The surface this binder covers is a patchwork of helices and loops, with aromatic and aliphatic side chains set among charged ones. It belongs to a Deinococcus protein containing a methylated-DNA-[protein]-cysteine S-methyltransferase DNA binding domain.

Target sequence: MKYTGTSMDEAFKKAVVQVVLGIPYGQTMSYGGVALEAGYPGYARHVGNLLAGLSEDDAFEVPWHRVINRSRGISTYRRGIGDLQRKLLVAEGVTFKGEKIAKEHFLG

Starting binder sequence: SLSPEEAARRMIILQFLPKSALERLIKSGDLALAEDLLSTFRRFLETASEEYRPAIRRSIGRLESVIEEIRRRRAAQ

This is the structural model for those sequences.
């Protein structure tokens, strides 16, 4: 059967959102890990762009704060914003060693 | 499509308080963190561009509701 009702962008979005929805509280995954688990290895940057472009309703439902960079770090463009994502993760029981999330809270 | 820098800012601002994070605040009962987050979002509102203000106001409302719920649970104990 030909693929006809869903574009590659729609298929990619559905797969990524399902992976992120499956990240348990207190655990994290890298953008690359999300891409791999979604069936799109090498698409880490596309995962980042997708999550940043979610509608407000999707962003409310999807636990995007559990997605971090491959070095187990949170990037921030302004002092204090990365601290807020960190605070949410800490509230979920995630521990940090310096700027890095501890390995026991990192699924890959 | 947004630039990577703009996309990252939107992700941080618009996606900062997903439902799962708010549910965790209620379950933990961490009022101090909820109030700290509320004050931070109120500061964001003061300097945010027009594009982001409605989402920030909605997050403020959600945090206010979370704080009320935490206080209600404490009063019932």
């Amino acid at each position: 059967m030909k693929y006809t009702g869903t574009s590659m962008d729609e298929a990619f979005k559905k797969a990524v959102v399902q992976v992120v929805l499956g990240i348990p509280y207190g655990q994290t995954m890298s953008y690359g890990g999300v891409a791999l688990e979604a069936g799109y290895p090498g698409y880490a940057r596309h995962v980042g762009n997708l999550l940043a472009g979610l509608s407000e309703d999707d962003a409310f439902e999807v636990p995007w704060h559990r997605v971090i960079n491959r070095s187990r770090g949170i990037s921030t463009y302004r002092r204090g914003i990365g601290d807020l994502q960190r605070k949410l993760l800490v509230a979920e029981g995630v521990t940090f060693k310096g700027e890095k999330i501890a390995k026991e809270h990192f699924l890959g | 499509s947004l630039s990577p820098e703009e996309a990252a800012r939107r992700m941080i601002i618009l996606q900062f308080l997903p439902k799962s994070a708010l549910e965790r605040l209620i379950k933990s009962g961490d009022l101090a963190l909820a109030e700290d987050l509320l004050s931070t979002f109120r500061r964001f509102l003061e300097t945010a561009s027009e594009e982001y203000r409605p989402a920030i106001r909605r997050s403020i409302g959600r945090l206010e509701s979370v704080i009320e719920e935490i206080r209600r649970r404490r009063a019932a104990q």

The binder is a helical miniprotein of 77 residues. Every structure here is computed, and every binding outcome is inferred from those structures, never measured. Each trial introduces one or more mutations into the reference, the best binder so far, and is compared with it.

The first trial, p.Ile12Ala, leaves predicted affinity about the same. In the binder's first helix, Ile12 rests against target Ile81, and the much smaller alanine still reaches it. Binder Leu17 loses its contact with target Leu88, but bulk at position 12 appears dispensable. The starting design remains the reference.

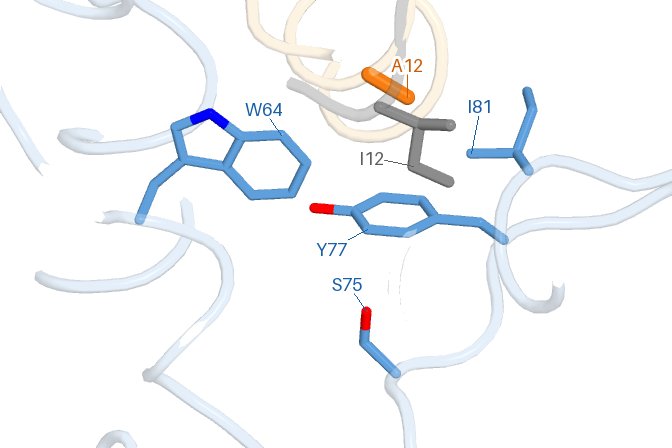
Close-up of p.Ile12Ala, with the old side chain in gray, the new one in orange, and target Trp64, Ser75, Tyr77 and Ile81 in blue. Throughout, dashed lines are the polar contacts of just the one model drawn; the description keeps to bonds found in a majority of the models.

With p.Leu17Asn, the binder is predicted to bind worse. Leu17, in the loop after the first helix, lies against target Leu88, whereas the variant has no reliable placement on the target. A polar amide is probably a poor partner for that hydrocarbon side chain, and leucine stays.

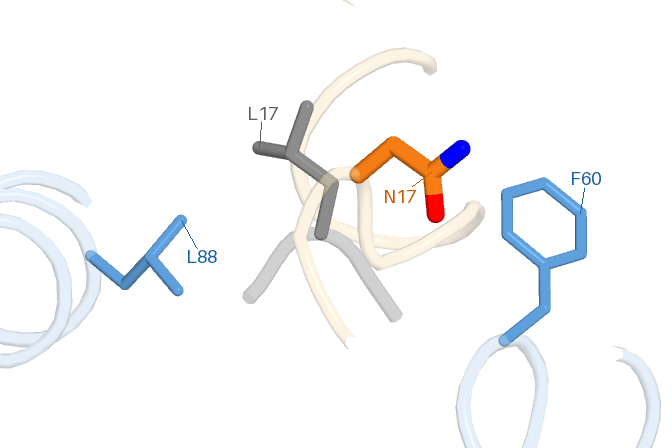
The p.Leu17Asn site with target Phe60 and Leu88.

The mutation p.Met11Ile makes little difference to predicted affinity. Met11, in the first helix, contacts target Ala52; isoleucine meets target Arg79 and Ile81 instead, while binder Phe16 gains a backbone hydrogen bond to target Trp64. The two arrangements seem comparable, and the reference is unchanged.

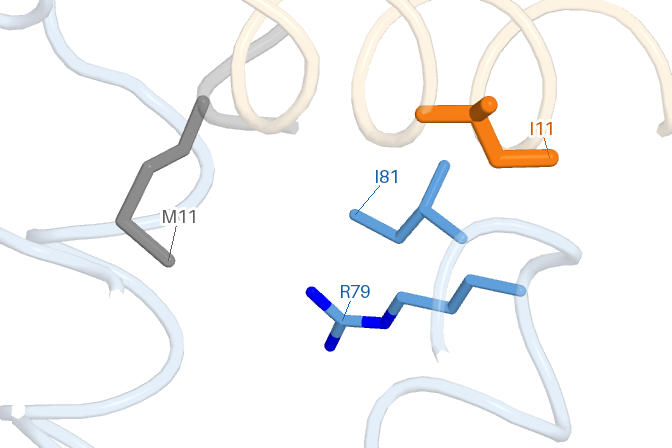
View of p.Met11Ile near target Arg79 and Ile81, with the old binder laid onto the new pose.

Predicted affinity decreases with p.Lys19Asn. At the start of the binder's second helix, Lys19 lies against target Phe60, shares a backbone-to-backbone hydrogen bond with it, and forms a salt bridge with target Glu61. The variant cannot be positioned with confidence. Short, neutral asparagine offers neither lysine's reach nor its charge, which plausibly explains the loss. Lysine is retained.

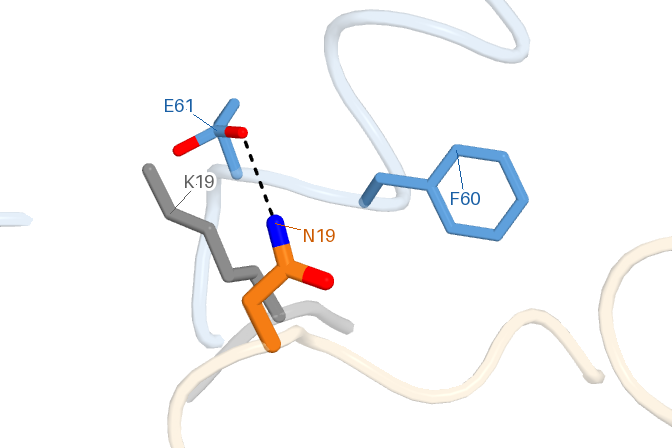
Close-up of p.Lys19Asn beside target Phe60 and Glu61.

The pair p.Pro18Arg/p.Leu22Ile is predicted to bind worse. The loop residue Pro18 nestles against target Pro63, Trp64 and His65, and Leu22 in the second helix meets target Phe60. With both replaced, the binding mode becomes uncertain. Exchanging a compact ring for a long, charged chain could be disruptive, but the two effects cannot be separated. Neither mutation is kept.

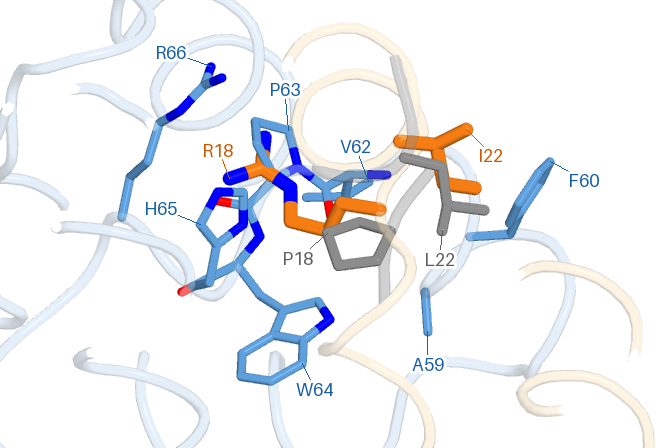
The p.Pro18Arg/p.Leu22Ile variant laid onto the earlier pose, with target Phe60, Pro63, Trp64 and His65 among the residues drawn.

For p.Phe41Arg, predicted affinity is lower. Phe41, in the third helix, has no steady contact with the target here, yet the variant yields no dependable pose. Interface contacts do not explain this; a charge in place of the ring may disturb the binder's own packing. The mutation is dropped.

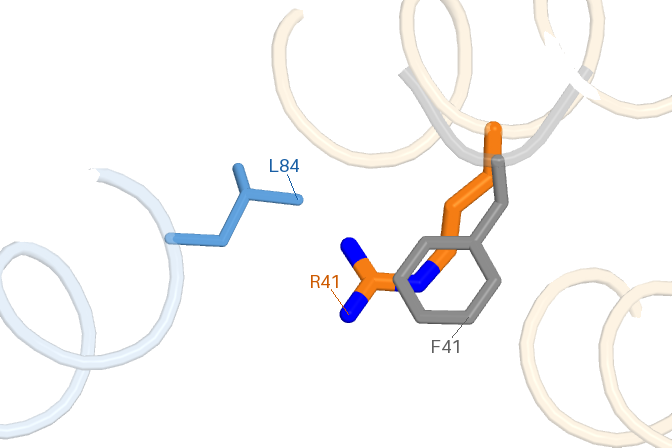
The p.Phe41Arg variant laid onto the earlier pose, near target Leu84.

Combining p.Arg10Leu/p.Gln15Met also lowers predicted affinity. In the first helix, Arg10 grazes target Ala52 and Gly53, while Gln15 lies against target Trp64. Both replacements remove polar groups, and the model no longer settles on a convincing complex. Either could be responsible, and both are discarded.

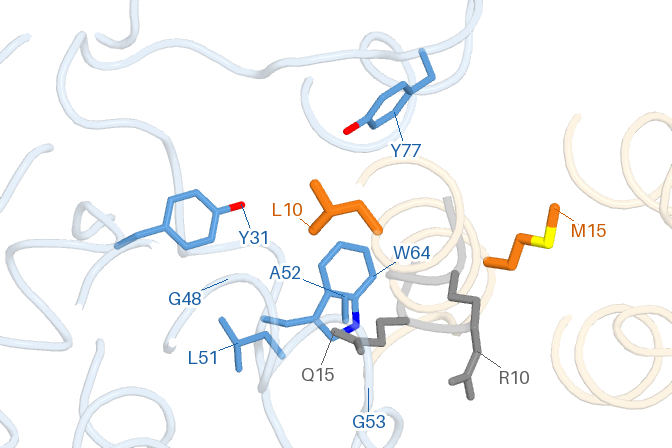
The p.Arg10Leu/p.Gln15Met variant laid onto the earlier pose, with nearby target residues including Ala52, Gly53 and Trp64.

With p.Arg24Gly, predicted affinity increases greatly. Arg24, in the second helix, presses on target Tyr25 and Glu92, whereas glycine only brushes target Tyr25 and Ala91. Binder Lys27 now settles against Tyr25, although binder Phe44 loses target Leu84. Removing a bulky side chain may let the helix sit more comfortably, an inference that shows why an existing contact need not be a useful one. This variant becomes the reference.

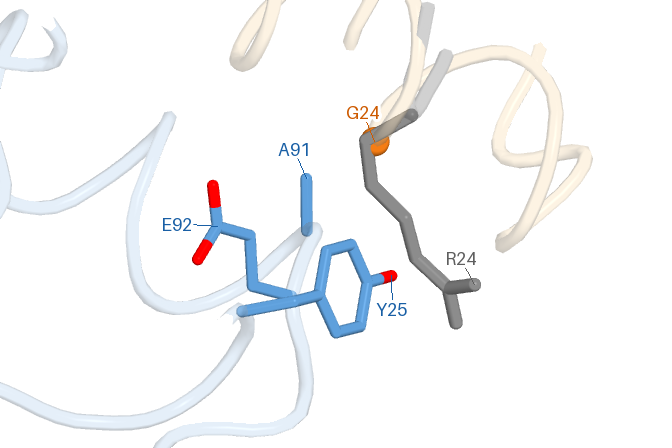
Close-up of p.Arg24Gly with target Tyr25, Ala91 and Glu92.

Next, p.Pro18Ala is predicted to bind worse. Proline's snug fit against target Pro63, Trp64 and His65 gives way to glancing contacts in the same region, and binder Lys27 leaves target Tyr25. Gains elsewhere, including a hydrogen bond from binder Ser20 to target Arg66, do not compensate. The ring probably both fills this site and stiffens the loop, consistent with the earlier arginine variant. Proline stays.

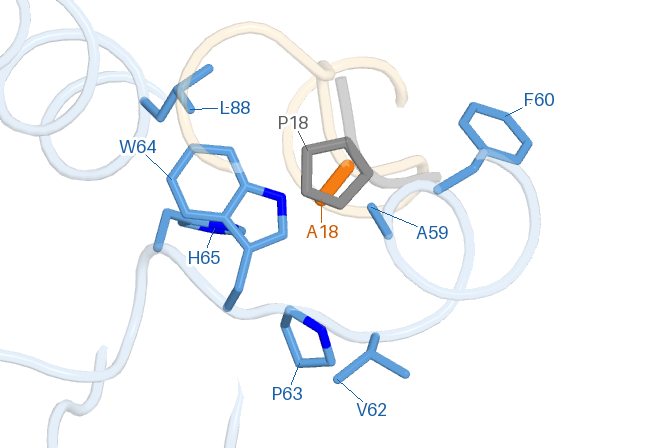
The p.Pro18Ala site with its target neighbors, including Pro63, Trp64 and His65.

Predicted affinity is essentially unchanged by p.Ala55Ser. In the fourth helix, alanine's contact with target Glu56 becomes a hydrogen bond from the serine hydroxyl. Binder Met11 and Ile13 gain packing contacts, but binder Arg10 comes close to the like-charged target Arg79. These effects may cancel, and the reference stands.

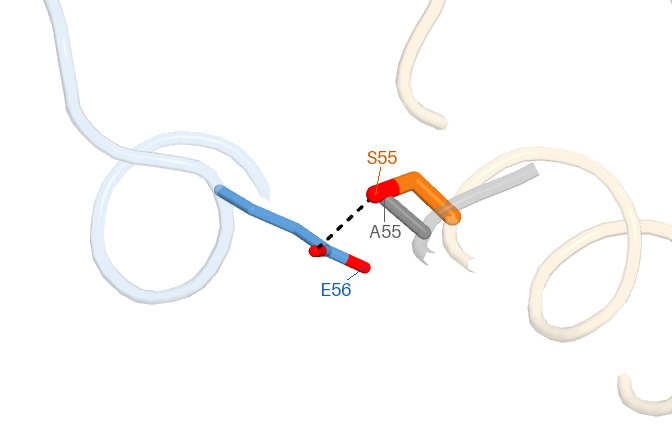
Close-up of p.Ala55Ser beside target Glu56.

The variant p.Leu25Ile is predicted to bind about as well as the reference. Leucine in the second helix skims target Ala91, and isoleucine skims both Ala91 and target Leu88. Small shifts elsewhere add some packing and separate binder Pro18 from target Pro63. So light a contact apparently tolerates either isomer, and leucine remains.

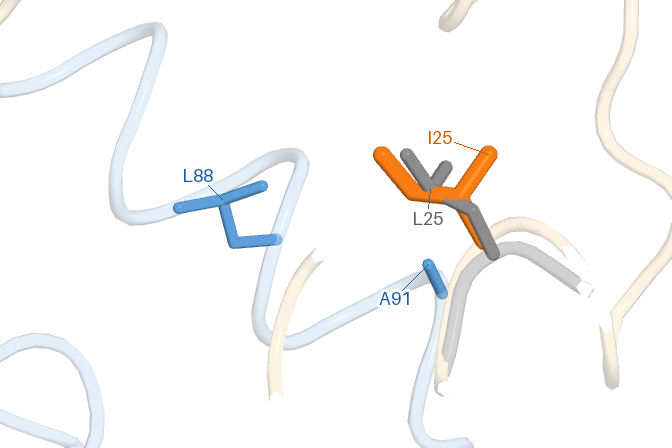
The p.Leu25Ile site with target Leu88 and Ala91.

For p.Phe41Tyr/p.Ala55Ser, predicted affinity is higher. In the current reference, Phe41 does lie against target Leu84, and tyrosine preserves that contact, while Ser55 only grazes target Glu56. The binder's amino-terminal end also engages: Ser1 makes a backbone hydrogen bond to target Arg45, Glu6 forms a salt bridge with the same arginine, and Arg10 meets target Tyr31. Because serine alone made no clear difference, tyrosine is the likelier cause, perhaps in concert with it. Unlike arginine, tyrosine keeps the aromatic ring. Both mutations enter the reference.

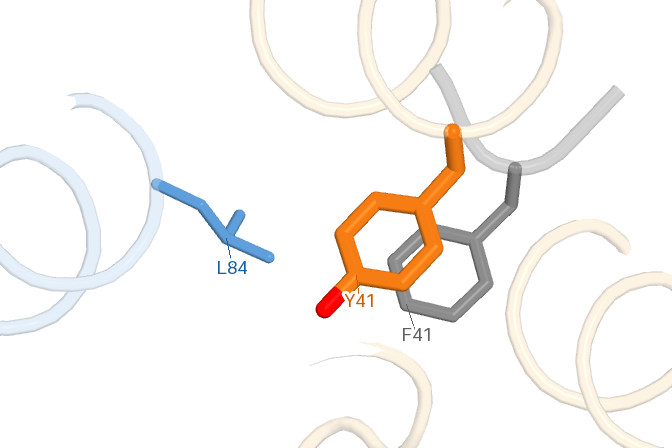
Close-up of p.Phe41Tyr beside target Leu84.

With p.Ser1Val, predicted affinity decreases. Valine at the binder's tip makes no lasting target contact, so the hydrogen bond to target Arg45 disappears, along with the salt bridge from binder Glu6 and the packing of binder Arg10 on target Tyr31 and Gly48. Since the lost hydrogen bond used the backbone, the effect is probably indirect, through how the terminus sits. Serine is retained.

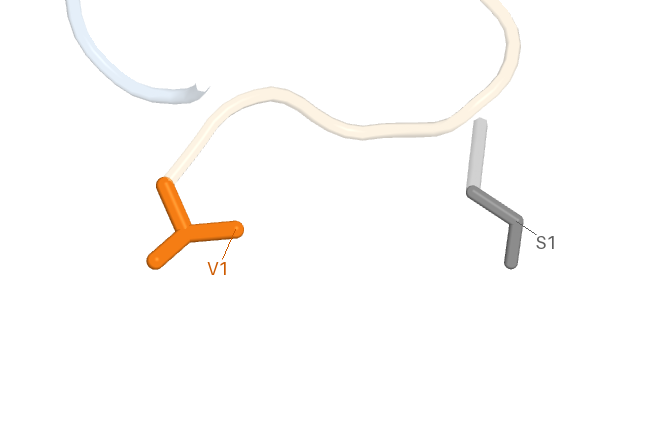
View of p.Ser1Val, with the old binder laid onto the new pose and no target residue close enough to be drawn.

The mutation p.Arg62Ser is predicted to bind far worse. Arg62, in the fourth helix, lies against target Phe60, but serine makes no stable contact. The binder shifts, losing its amino-terminal links to target Arg45 and Tyr31. Arginine's long chain and flat guanidinium group suit an aromatic partner and may brace the whole pose, so it stays.

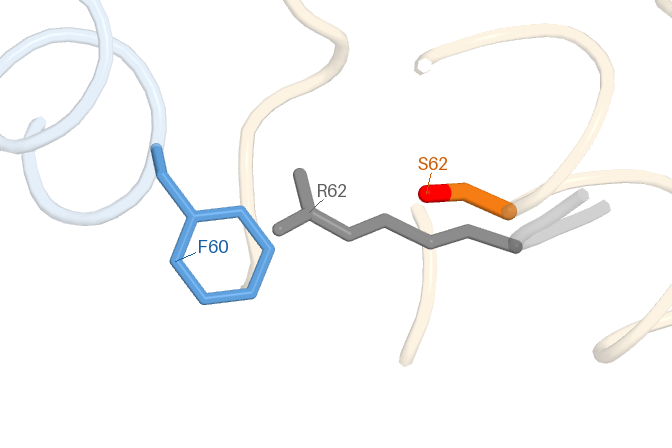
Close-up of p.Arg62Ser with target Phe60.

Predicted affinity is lower for p.Leu37Phe. Leucine in the third helix fits against target Lys87 and Leu88, whereas phenylalanine contacts target Leu84 and Leu88. The pose moves, and the same amino-terminal links are lost. The larger, rigid ring may be hard to accommodate between these helices, and the reference keeps leucine.

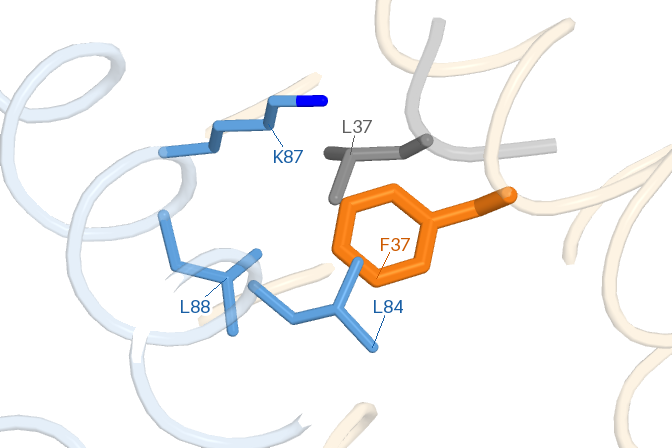
The p.Leu37Phe site with target Leu84, Lys87 and Leu88.

Introducing p.Phe16His decreases predicted affinity. Histidine in the binder's loop keeps phenylalanine's contacts with target Glu56 and Ala59 and adds a backbone hydrogen bond to target Trp64. However, the binder is displaced and again releases target Arg45 and Tyr31. The local gain seems not to repay that distant loss, and phenylalanine remains.

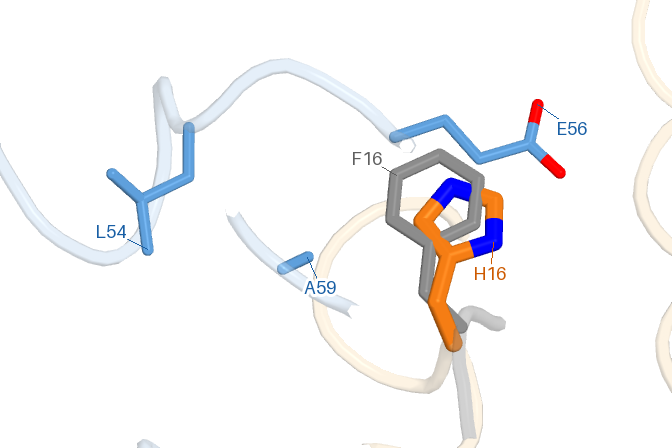
Close-up of p.Phe16His with target Leu54, Glu56 and Ala59.

The combination p.Leu17Asn/p.Lys27Leu is predicted to bind much worse. Asn17 brushes target Phe60 and Leu88, much as leucine does in this reference, while Leu27 gives up lysine's light touch on target Tyr25. The amino-terminal links also vanish. Asparagine was unfavorable on its own earlier and probably contributes, but the share due to Leu27 is unknown. Neither is carried forward.

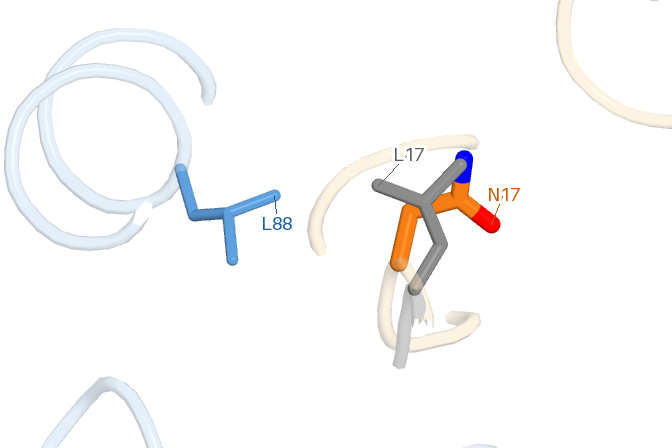
The p.Leu17Asn site beside target Leu88.

With p.Leu17Ile, the binder is predicted to bind better. Leucine's marginal contact with target Leu88 becomes firm packing, and binder Phe44 regains target Leu84, though binder Leu14 leaves target Ile81. Together with the asparagine variants, this suggests that the loop needs a hydrophobic side chain here, with isoleucine's branching giving the closer fit. The variant becomes the reference.

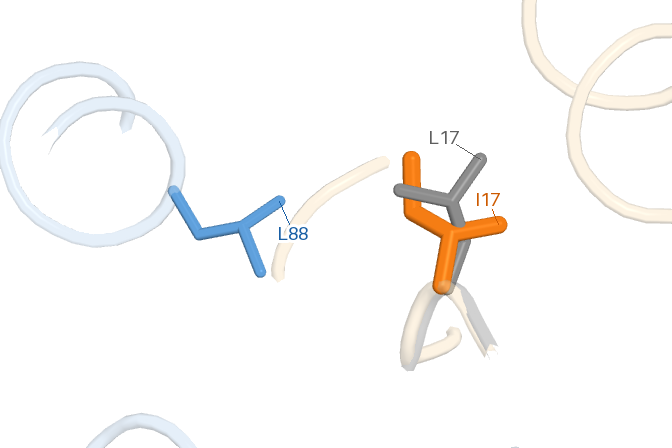
Close-up of p.Leu17Ile beside target Leu88.

The pair p.Lys27Arg/p.Thr47Glu leaves predicted affinity about level. Arg27 in the second helix rests against target Tyr25, and Glu47 in the third against target Ile81, where the old residues only grazed them. Fuller contact at these sites brings no evident net benefit, so the reference is unchanged.

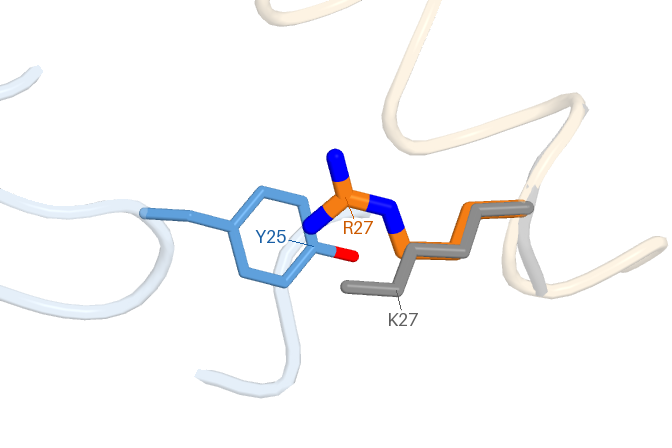
The p.Lys27Arg site with target Tyr25.

The best design overall is therefore p.Leu17Ile/p.Arg24Gly/p.Phe41Tyr/p.Ala55Ser. It is predicted to bind far better than the starting binder, and its interface is modelled with confidence.

Final binder sequence: SLSPEEAARRMIILQFIPKSALEGLIKSGDLALAEDLLSTYRRFLETASEEYRPSIRRSIGRLESVIEEIRRRRAAQ

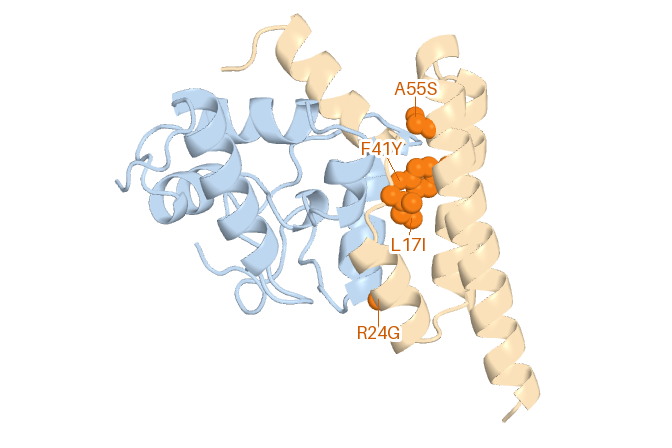
The whole final complex, with the target in pale blue, the binder in pale orange, and side chains that differ from the start as orange spheres.

The predictions favor a binder that covers the target's Trp64 and its Leu84 to Leu88 stretch with well-fitted nonpolar groups. On the binder, that means isoleucine at 17, proline at 18, leucine at 37 and an aromatic ring, preferably tyrosine, at 41, with phenylalanine at 16 facing target Glu56 and Ala59. Target Phe60 is best flanked by long basic side chains, binder Arg62 and Lys19, the latter also pairing with target Glu61. In the final model, binder Glu6, Asp36 and Arg58 add salt bridges to target Arg45, Lys87 and Glu56, respectively.

The predictions also favor glycine over arginine at binder position 24, opposite target Tyr25. They argue against a polar amide at 17, loss of the proline at 18, a positive charge at 41, extra bulk at 37, short side chains at 19 or 62, and changes that pull the binder's amino terminus away from target Arg45.